Student: The target is a DUF4136 domain-containing protein from Mucilaginibacter.

Target sequence: MLAACGTMGQIGDSVRFSTSTAKLESALDSLYKNYPEYKIPATWAKYKSSIVKASPFTEDKFFYFKSNPEELYYVVLINDSVMTDDSARTRLAIRAVNRGSDKWILESGLDNDEEEAVIKRFDDEIVSKLRVYTKSKVLKEE

Starting binder: EESLAEKILGKFEKALEDLKKESDPKKRMEIILDFFDRAEIALLELFNQSDDEEEEKEIEAVLEIAKEFSSEFFSILKSLQ

A model of the two together, with the target as the first chain:
Amino acid sequence: MLAACGTMGQIGDSVRFSTSTAKLESALDSLYKNYPEYKIPATWAKYKSSIVKASPFTEDKFFYFKSNPEELYYVVLINDSVMTDDSARTRLAIRAVNRGSDKWILESGLDNDEEEAVIKRFDDEIVSKLRVYTKSKVLKEE
Amino acid sequence: EESLAEKILGKFEKALEDLKKESDPKKRMEIILDFFDRAEIALLELFNQSDDEEEEKEIEAVLEIAKEFSSEFFSILKSLQ
């Protein structure tokens, strides 16, 4: 399996939010407050050590799923606003998943059915809740 | 036959050359953002495939290129003030 330039992709498409980075961070705080089960458990914290941060404009986010299957999602919050002057450009992108080993599973390590399942779980459990939290805050402000 | 690390480094060295040739600040920033998206995924892939000692050297080489991209990123931001 060759990863050079052929594995430039994240898992699925980026999920865009029409909110500022600060508002999306606040929505994430609400998510973890209401669903503490998505927080990375202490016994899984060791898997973060393989992630090398090089980018000055992304923040790492982790979402833990206890079963069916047990997985940890490595997601990045990307603030693209350095390229634009008129709207918040905040997106979440799935970089990899971990199923309890020293090796992260990248897009190239997923077959089509697995990739669809990873995307669907993220959408159903995380994105759906974040859209509620961000829409409530957007509706309260001009 | 070229290793994974050699392919990654060759691509990123080419990206750095492309950055140096580009004069338009907006296009330069696009090259920089694309590099970082690809670089962090490549770093994780190198971690997955390498052994302890060779892995560290390969990761360090990518990070040296990333230092140049970071320097240019902040230079562009400063010039837009």

All structures and changes in binding here are computed predictions, unconfirmed by measurement.

The first mutant makes the binder replacements K26->R, L43->Y and F73->W. K26 grazes target M83, L43 rests on target V52, and F73 lies against target P56, F57 and V82. Is it correct that this outperforms its parent, the starting binder?

Tutor: No, it is predicted to underperform badly. R26 forms a salt bridge with target D85 and Y43 still meets V52, but W73 has no lasting target contact, and binder E40 loses its bridge to target K53. Tryptophan may fit poorly where phenylalanine sat, though the replacements come together. The parent, meaning the best design so far, stays.

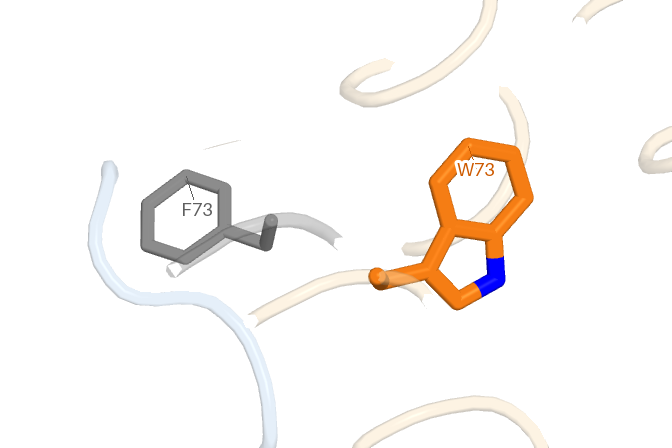
F73->W, with the old binder laid onto the new pose, the old side chain gray and the new orange; target residues, blue in close-ups, are too distant to draw here. Dashes in these pictures mark polar contacts in a single prediction; the description keeps to bonds found in a majority of the models.

Student: Can I order K26->R alone, changing the lysine that brushes target M83, without worrying about losing binding?

Tutor: Yes, predicted binding holds about steady. The arginine finds no stable partner this time, so the D85 bridge seems unreliable, and the earlier loss probably involves the other replacements. The parent keeps K26.

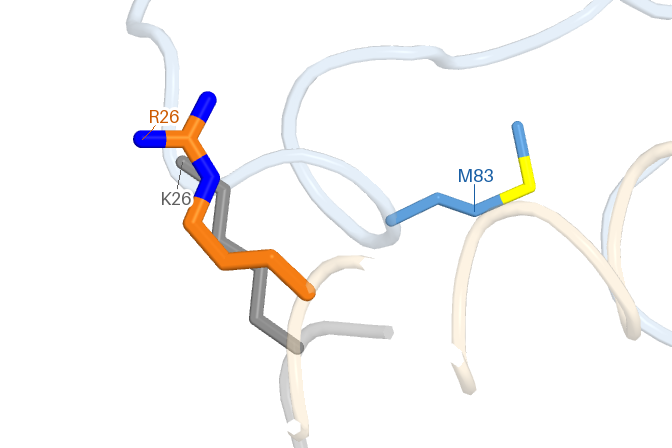
K26->R beside target M83.

Student: Next come D37->E, E40->V and L43->M. D37 pairs with target R91, and L43 touches target V52. E40 bridges to target K53 and R95 and hydrogen-bonds to the backbone of A54 and S55. Better, worse or tie?

Tutor: Far worse in the prediction, with no reliable placement of the binder. Valine can make none of E40's polar bonds, which is a plausible cause, but it is not isolated here.

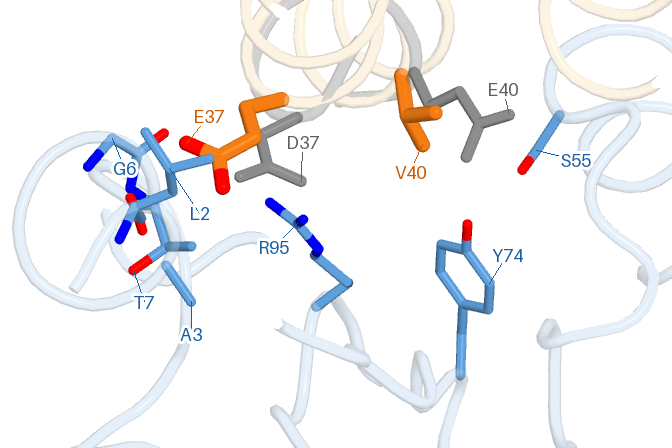
E40->V and D37->E, with target residues including S55, Y74 and R95.

Student: Binder L33 nestles against target F57, V82 and M83, binder R38 against target M8, and binder L77 against V82. Is my colleague right that L33->D, R38->Q and L77->V together bind more poorly?

Tutor: Yes, predicted binding is much poorer, and no trustworthy bound arrangement emerges. Putting aspartate's charge into a greasy patch is a likely cost, although the other replacements may contribute.

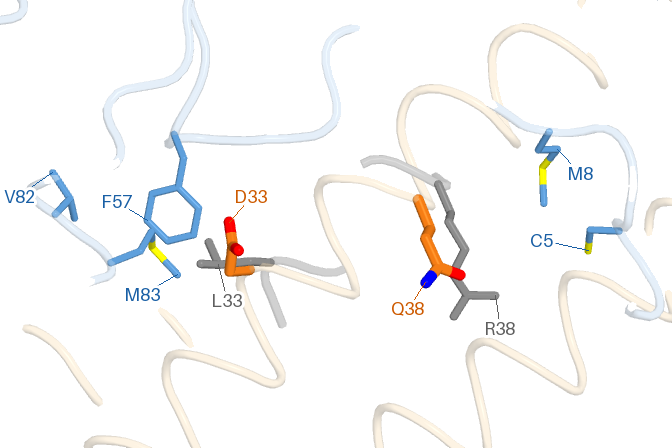
L33->D and R38->Q with target C5, M8, F57, V82 and M83.

Student: Consider K7->Q, E40->L and L44->I. K7 has no regular target partner, E40 holds its polar network, and L44 sits among target S50, Y74, W104 and L106. Is it fair to say this beats the parent?

Tutor: No, it is computed to fall far short, without a settled position on the target. Leucine cannot replace E40's bonds, and isoleucine's different branching may disturb the fit at 44. Their effects cannot be separated.

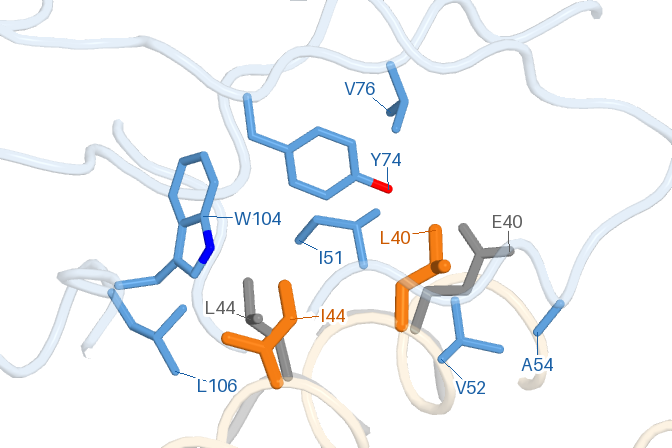
E40->L and L44->I, with target residues including V52, A54, Y74, W104 and L106.

Student: Could I safely order L4->F, L43->F and F47->L? L4 makes no consistent target contact, while L43 and F47 lean on target V52 and S50, respectively.

Tutor: No, binding is expected to drop sharply. The complex is too uncertain for contacts to explain why, but keeping these side chains hydrophobic is apparently not enough.

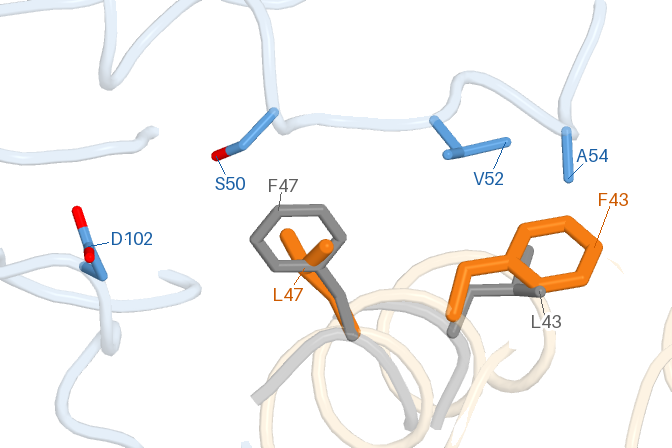
F47->L and L43->F with target S50, V52, A54 and D102.

Student: Tag I8->V, K26->M and L43->I as better, worse or tie. I8 has no steady hold on the target, K26 skims target M83, and L43 meets target V52.

Tutor: Worse, by a large predicted margin, and there is no dependable complex to inspect. Isoleucine branches next to the backbone and might sit less well than leucine in the helix facing V52, but the other replacements could matter too.

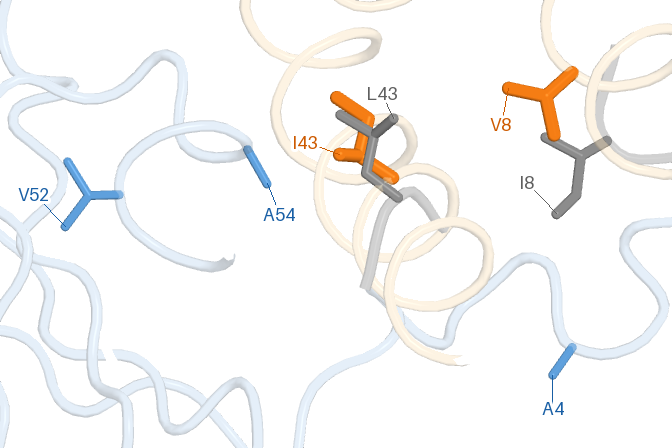
L43->I and I8->V with target A4, V52 and A54.

Student: Binder F36 lies along the target loop A54, S55, P56 and F57. My colleague thinks F36->Y weakens binding. Do you agree?

Tutor: Yes, the prediction supports your colleague. Tyrosine keeps those contacts and adds a hydrogen bond to A54's backbone, but binder D37 loses its bridge to target R91, and binder E30 leaves target M83. Accommodating the hydroxyl may cost more elsewhere than its bond returns.

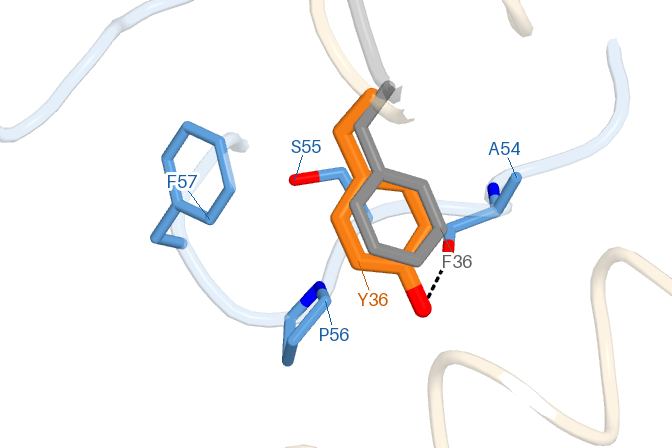
F36->Y with target A54, S55, P56 and F57.

Student: Binder I41 presses against target G9 and R95. Would it be correct to say I41->V outperforms the parent?

Tutor: No, it is modelled as weaker. Valine, one carbon smaller, reaches G9 but not R95. Despite some new contacts elsewhere, binder E40 loses its hold on target K53 and A54. Isoleucine's extra bulk may help seat that neighboring network.

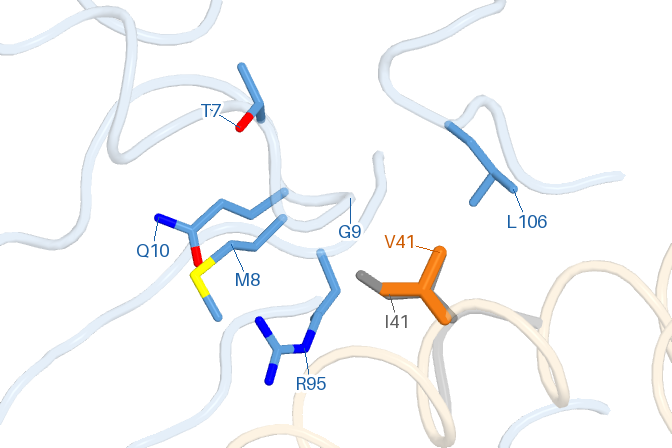
I41->V with target T7, M8, G9, Q10, R95 and L106.

Student: F47->N replaces the ring resting on target S50. Can I order it without fear of losing binding?

Tutor: Yes, binding is predicted to improve. Asparagine stays against S50 and hydrogen-bonds to its backbone, which phenylalanine's ring cannot do. A small amide probably suits this polar spot better. This mutant becomes the parent.

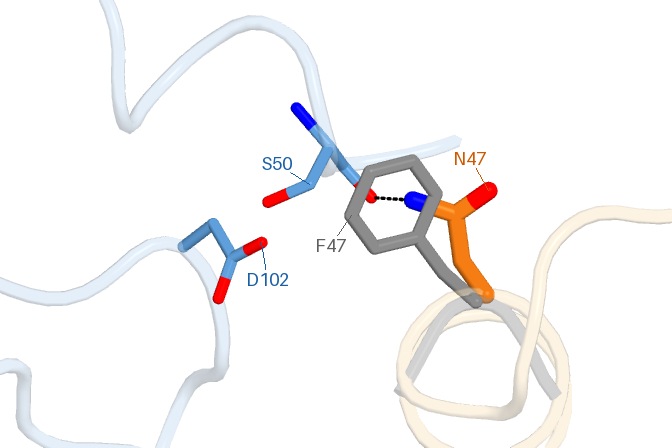
F47->N with target S50 and D102.

Student: How would you tag F36->M, E40->H and F74->W: better, worse or tie? F36 covers the target loop from A54 to F57, E40 bonds to target K53, A54, S55 and R95, and F74 touches target P56.

Tutor: Much worse, as computed, and the binder shifts. M36 retains only F57, while W74 merely grazes P56 and F57. H40 hydrogen-bonds to target Y74, R95 and the V52 backbone, but the salt bridges are gone. The new bonds seemingly cannot offset the combined loss of charge pairing and loop coverage.

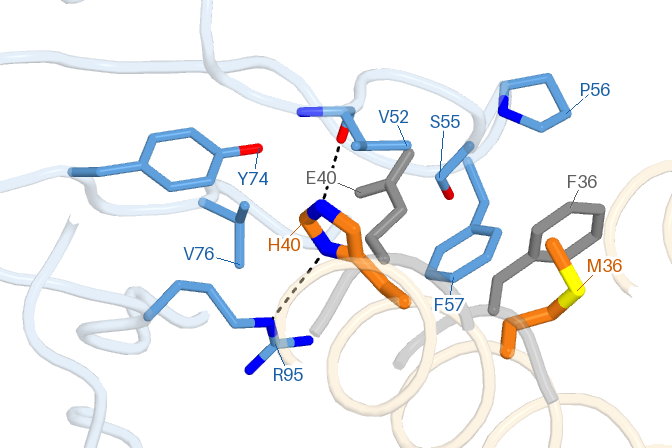
E40->H and F36->M, with target residues including V52, F57, Y74 and R95.

Student: Now take M29->F, R38->A and N48->M. In this parent, M29 touches target V82 and M83, and R38 has no stable partner. N48 lies against target K103 and makes backbone-involving hydrogen bonds with K103 and W104. Is my colleague right to expect poorer binding?

Tutor: No, predicted binding is stronger. F29 keeps V82 and M83, and A38 meets target M8. M48 gives up the hydrogen bonds but spreads across target K103, W104 and L106. Binder I32 also gains target F57. Better nonpolar packing may be responsible, though no single replacement can take the credit. All three join N47 in the new parent.

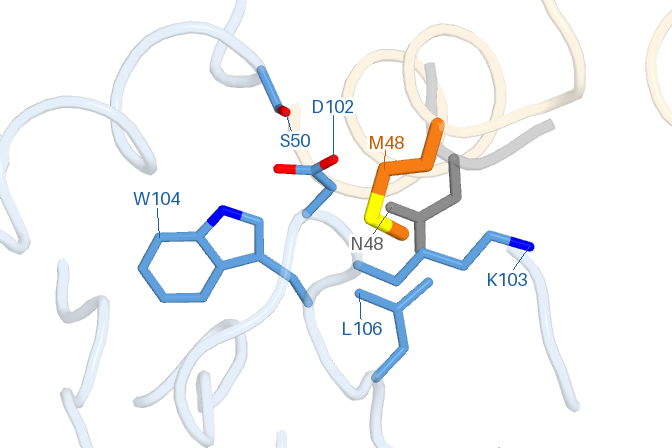
N48->M with target S50, D102, K103, W104 and L106.

Student: With binder A38 against target M8, is it correct that A38->V does better than this parent?

Tutor: No, it is predicted to do far worse, with no convincing placement. Size alone is an unlikely explanation, since earlier parents accommodate arginine. Valine's branching near the backbone may crowd the target or strain the helix, where alanine and flexible arginine do not.

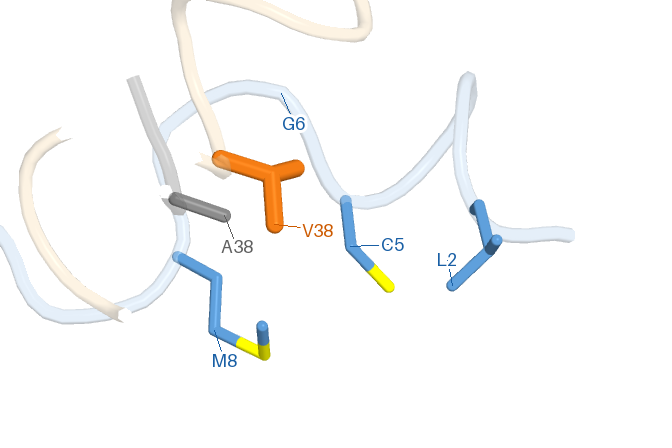
A38->V with target L2, C5, G6 and M8.

Student: L43->A trims the side chain lying on target V52. Can I order that and expect to keep binding?

Tutor: No, expect a large drop in predicted binding. Alanine still touches V52, but the binder moves: its D37 loses target R91, and its L33 trades target F57 for I78. Leucine may act as a spacer that keeps the helix aligned.

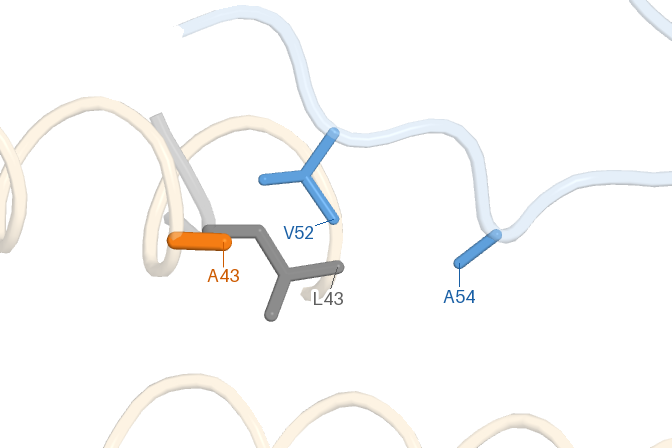
L43->A with target V52 and A54.

Student: Better, worse or tie for F36->Y, E40->L and F73->M? Both rings contact target P56 and F57, among others, and E40 pairs with target K53 and R95.

Tutor: Far worse by prediction, leaving no credible contacts to read. F36->Y is already unfavorable alone in an earlier parent, and removing E40's charge probably adds to the damage. The share due to M73 is unknown.

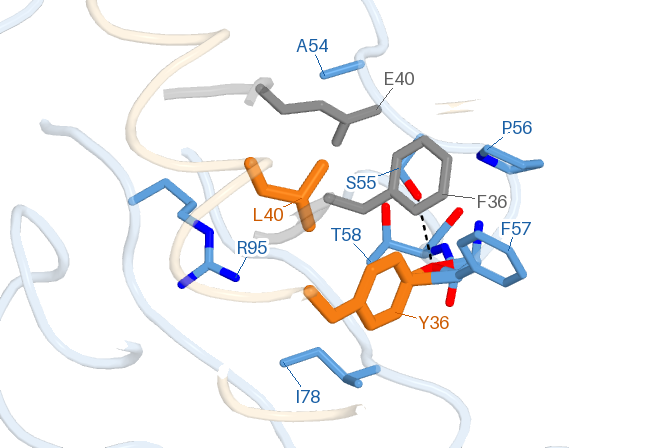
E40->L and F36->Y, with target residues including A54, S55, P56, F57 and R95.

Student: Besides its salt bridges and backbone bonds, binder E40 sits near the like charge of target D60. My colleague believes E40->L alone binds more poorly. What is your opinion?

Tutor: The prediction agrees: binding is far weaker, and the binder has no well-defined position. This replacement is enough by itself, suggesting that glutamate's polar network is worth much more than any repulsion from D60 costs.

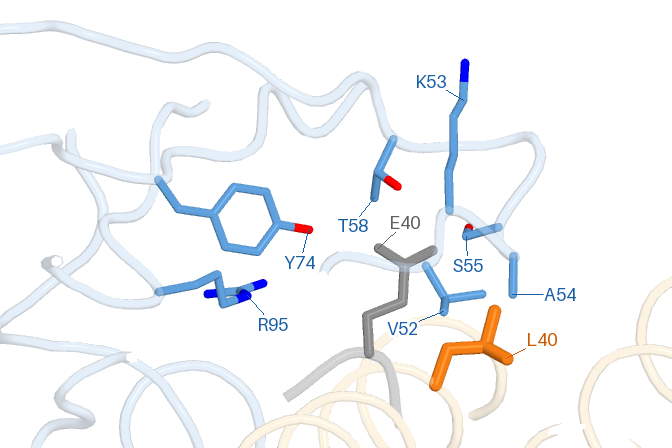
E40->L, with target residues including K53, A54, S55 and R95.

Student: Binder D37 now bridges to both target R91 and R95. Is it correct to say D37->A outperforms the parent?

Tutor: No, its computed binding is weaker. Alanine only brushes target M8 and R95, and binder E40 loses some packing against target S55 and R95. The arginines probably favor an acidic partner here, so D37 stays.

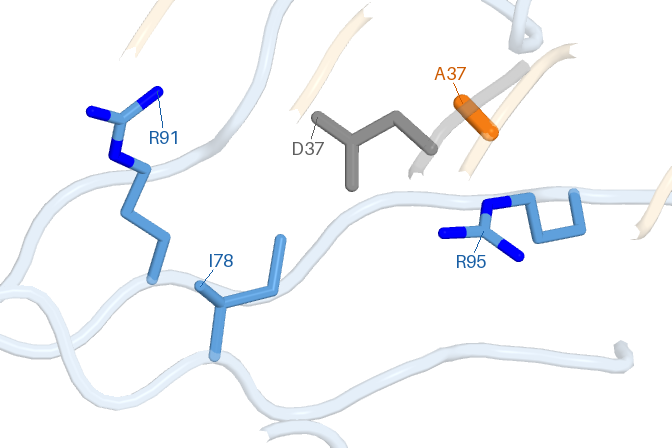
D37->A with target I78, R91 and R95.

Student: Which design comes out best overall?

Tutor: The one carrying F47->N, M29->F, R38->A and N48->M, which is predicted to bind far better than the start.

Final sequence: EESLAEKILGKFEKALEDLKKESDPKKRFEIILDFFDAAEIALLELNMQSDDEEEEKEIEAVLEIAKEFSSEFFSILKSLQ

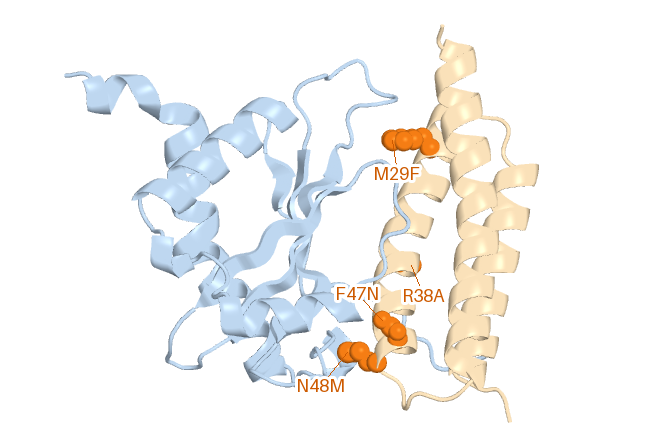
The whole final complex, with the target pale blue, the binder pale orange and side chains that differ from the start as orange spheres.

Student: What does this target want from a binder?

Tutor: The predictions favor an interface carried by the binder's second helix, with an acidic center. E40 engages target K53, R95 and the A54 and S55 backbone, while binder D37 pairs with target R91 and R95.

Around that center they favor closely fitted nonpolar side chains: binder F36 on the target's A54 to F57 loop, I41 on target G9 and R95, and L43 on target V52. Binder L33, L44 and F73 also look worth keeping, though they change only in combinations. A small amide at binder position 47 suits the backbone of target S50, and binder F29, A38 and M48 are favored as a set.

The predictions argue against removing either acid, shortening binder residues 41 or 43, adding a hydroxyl to the ring at 36, or placing valine at 38.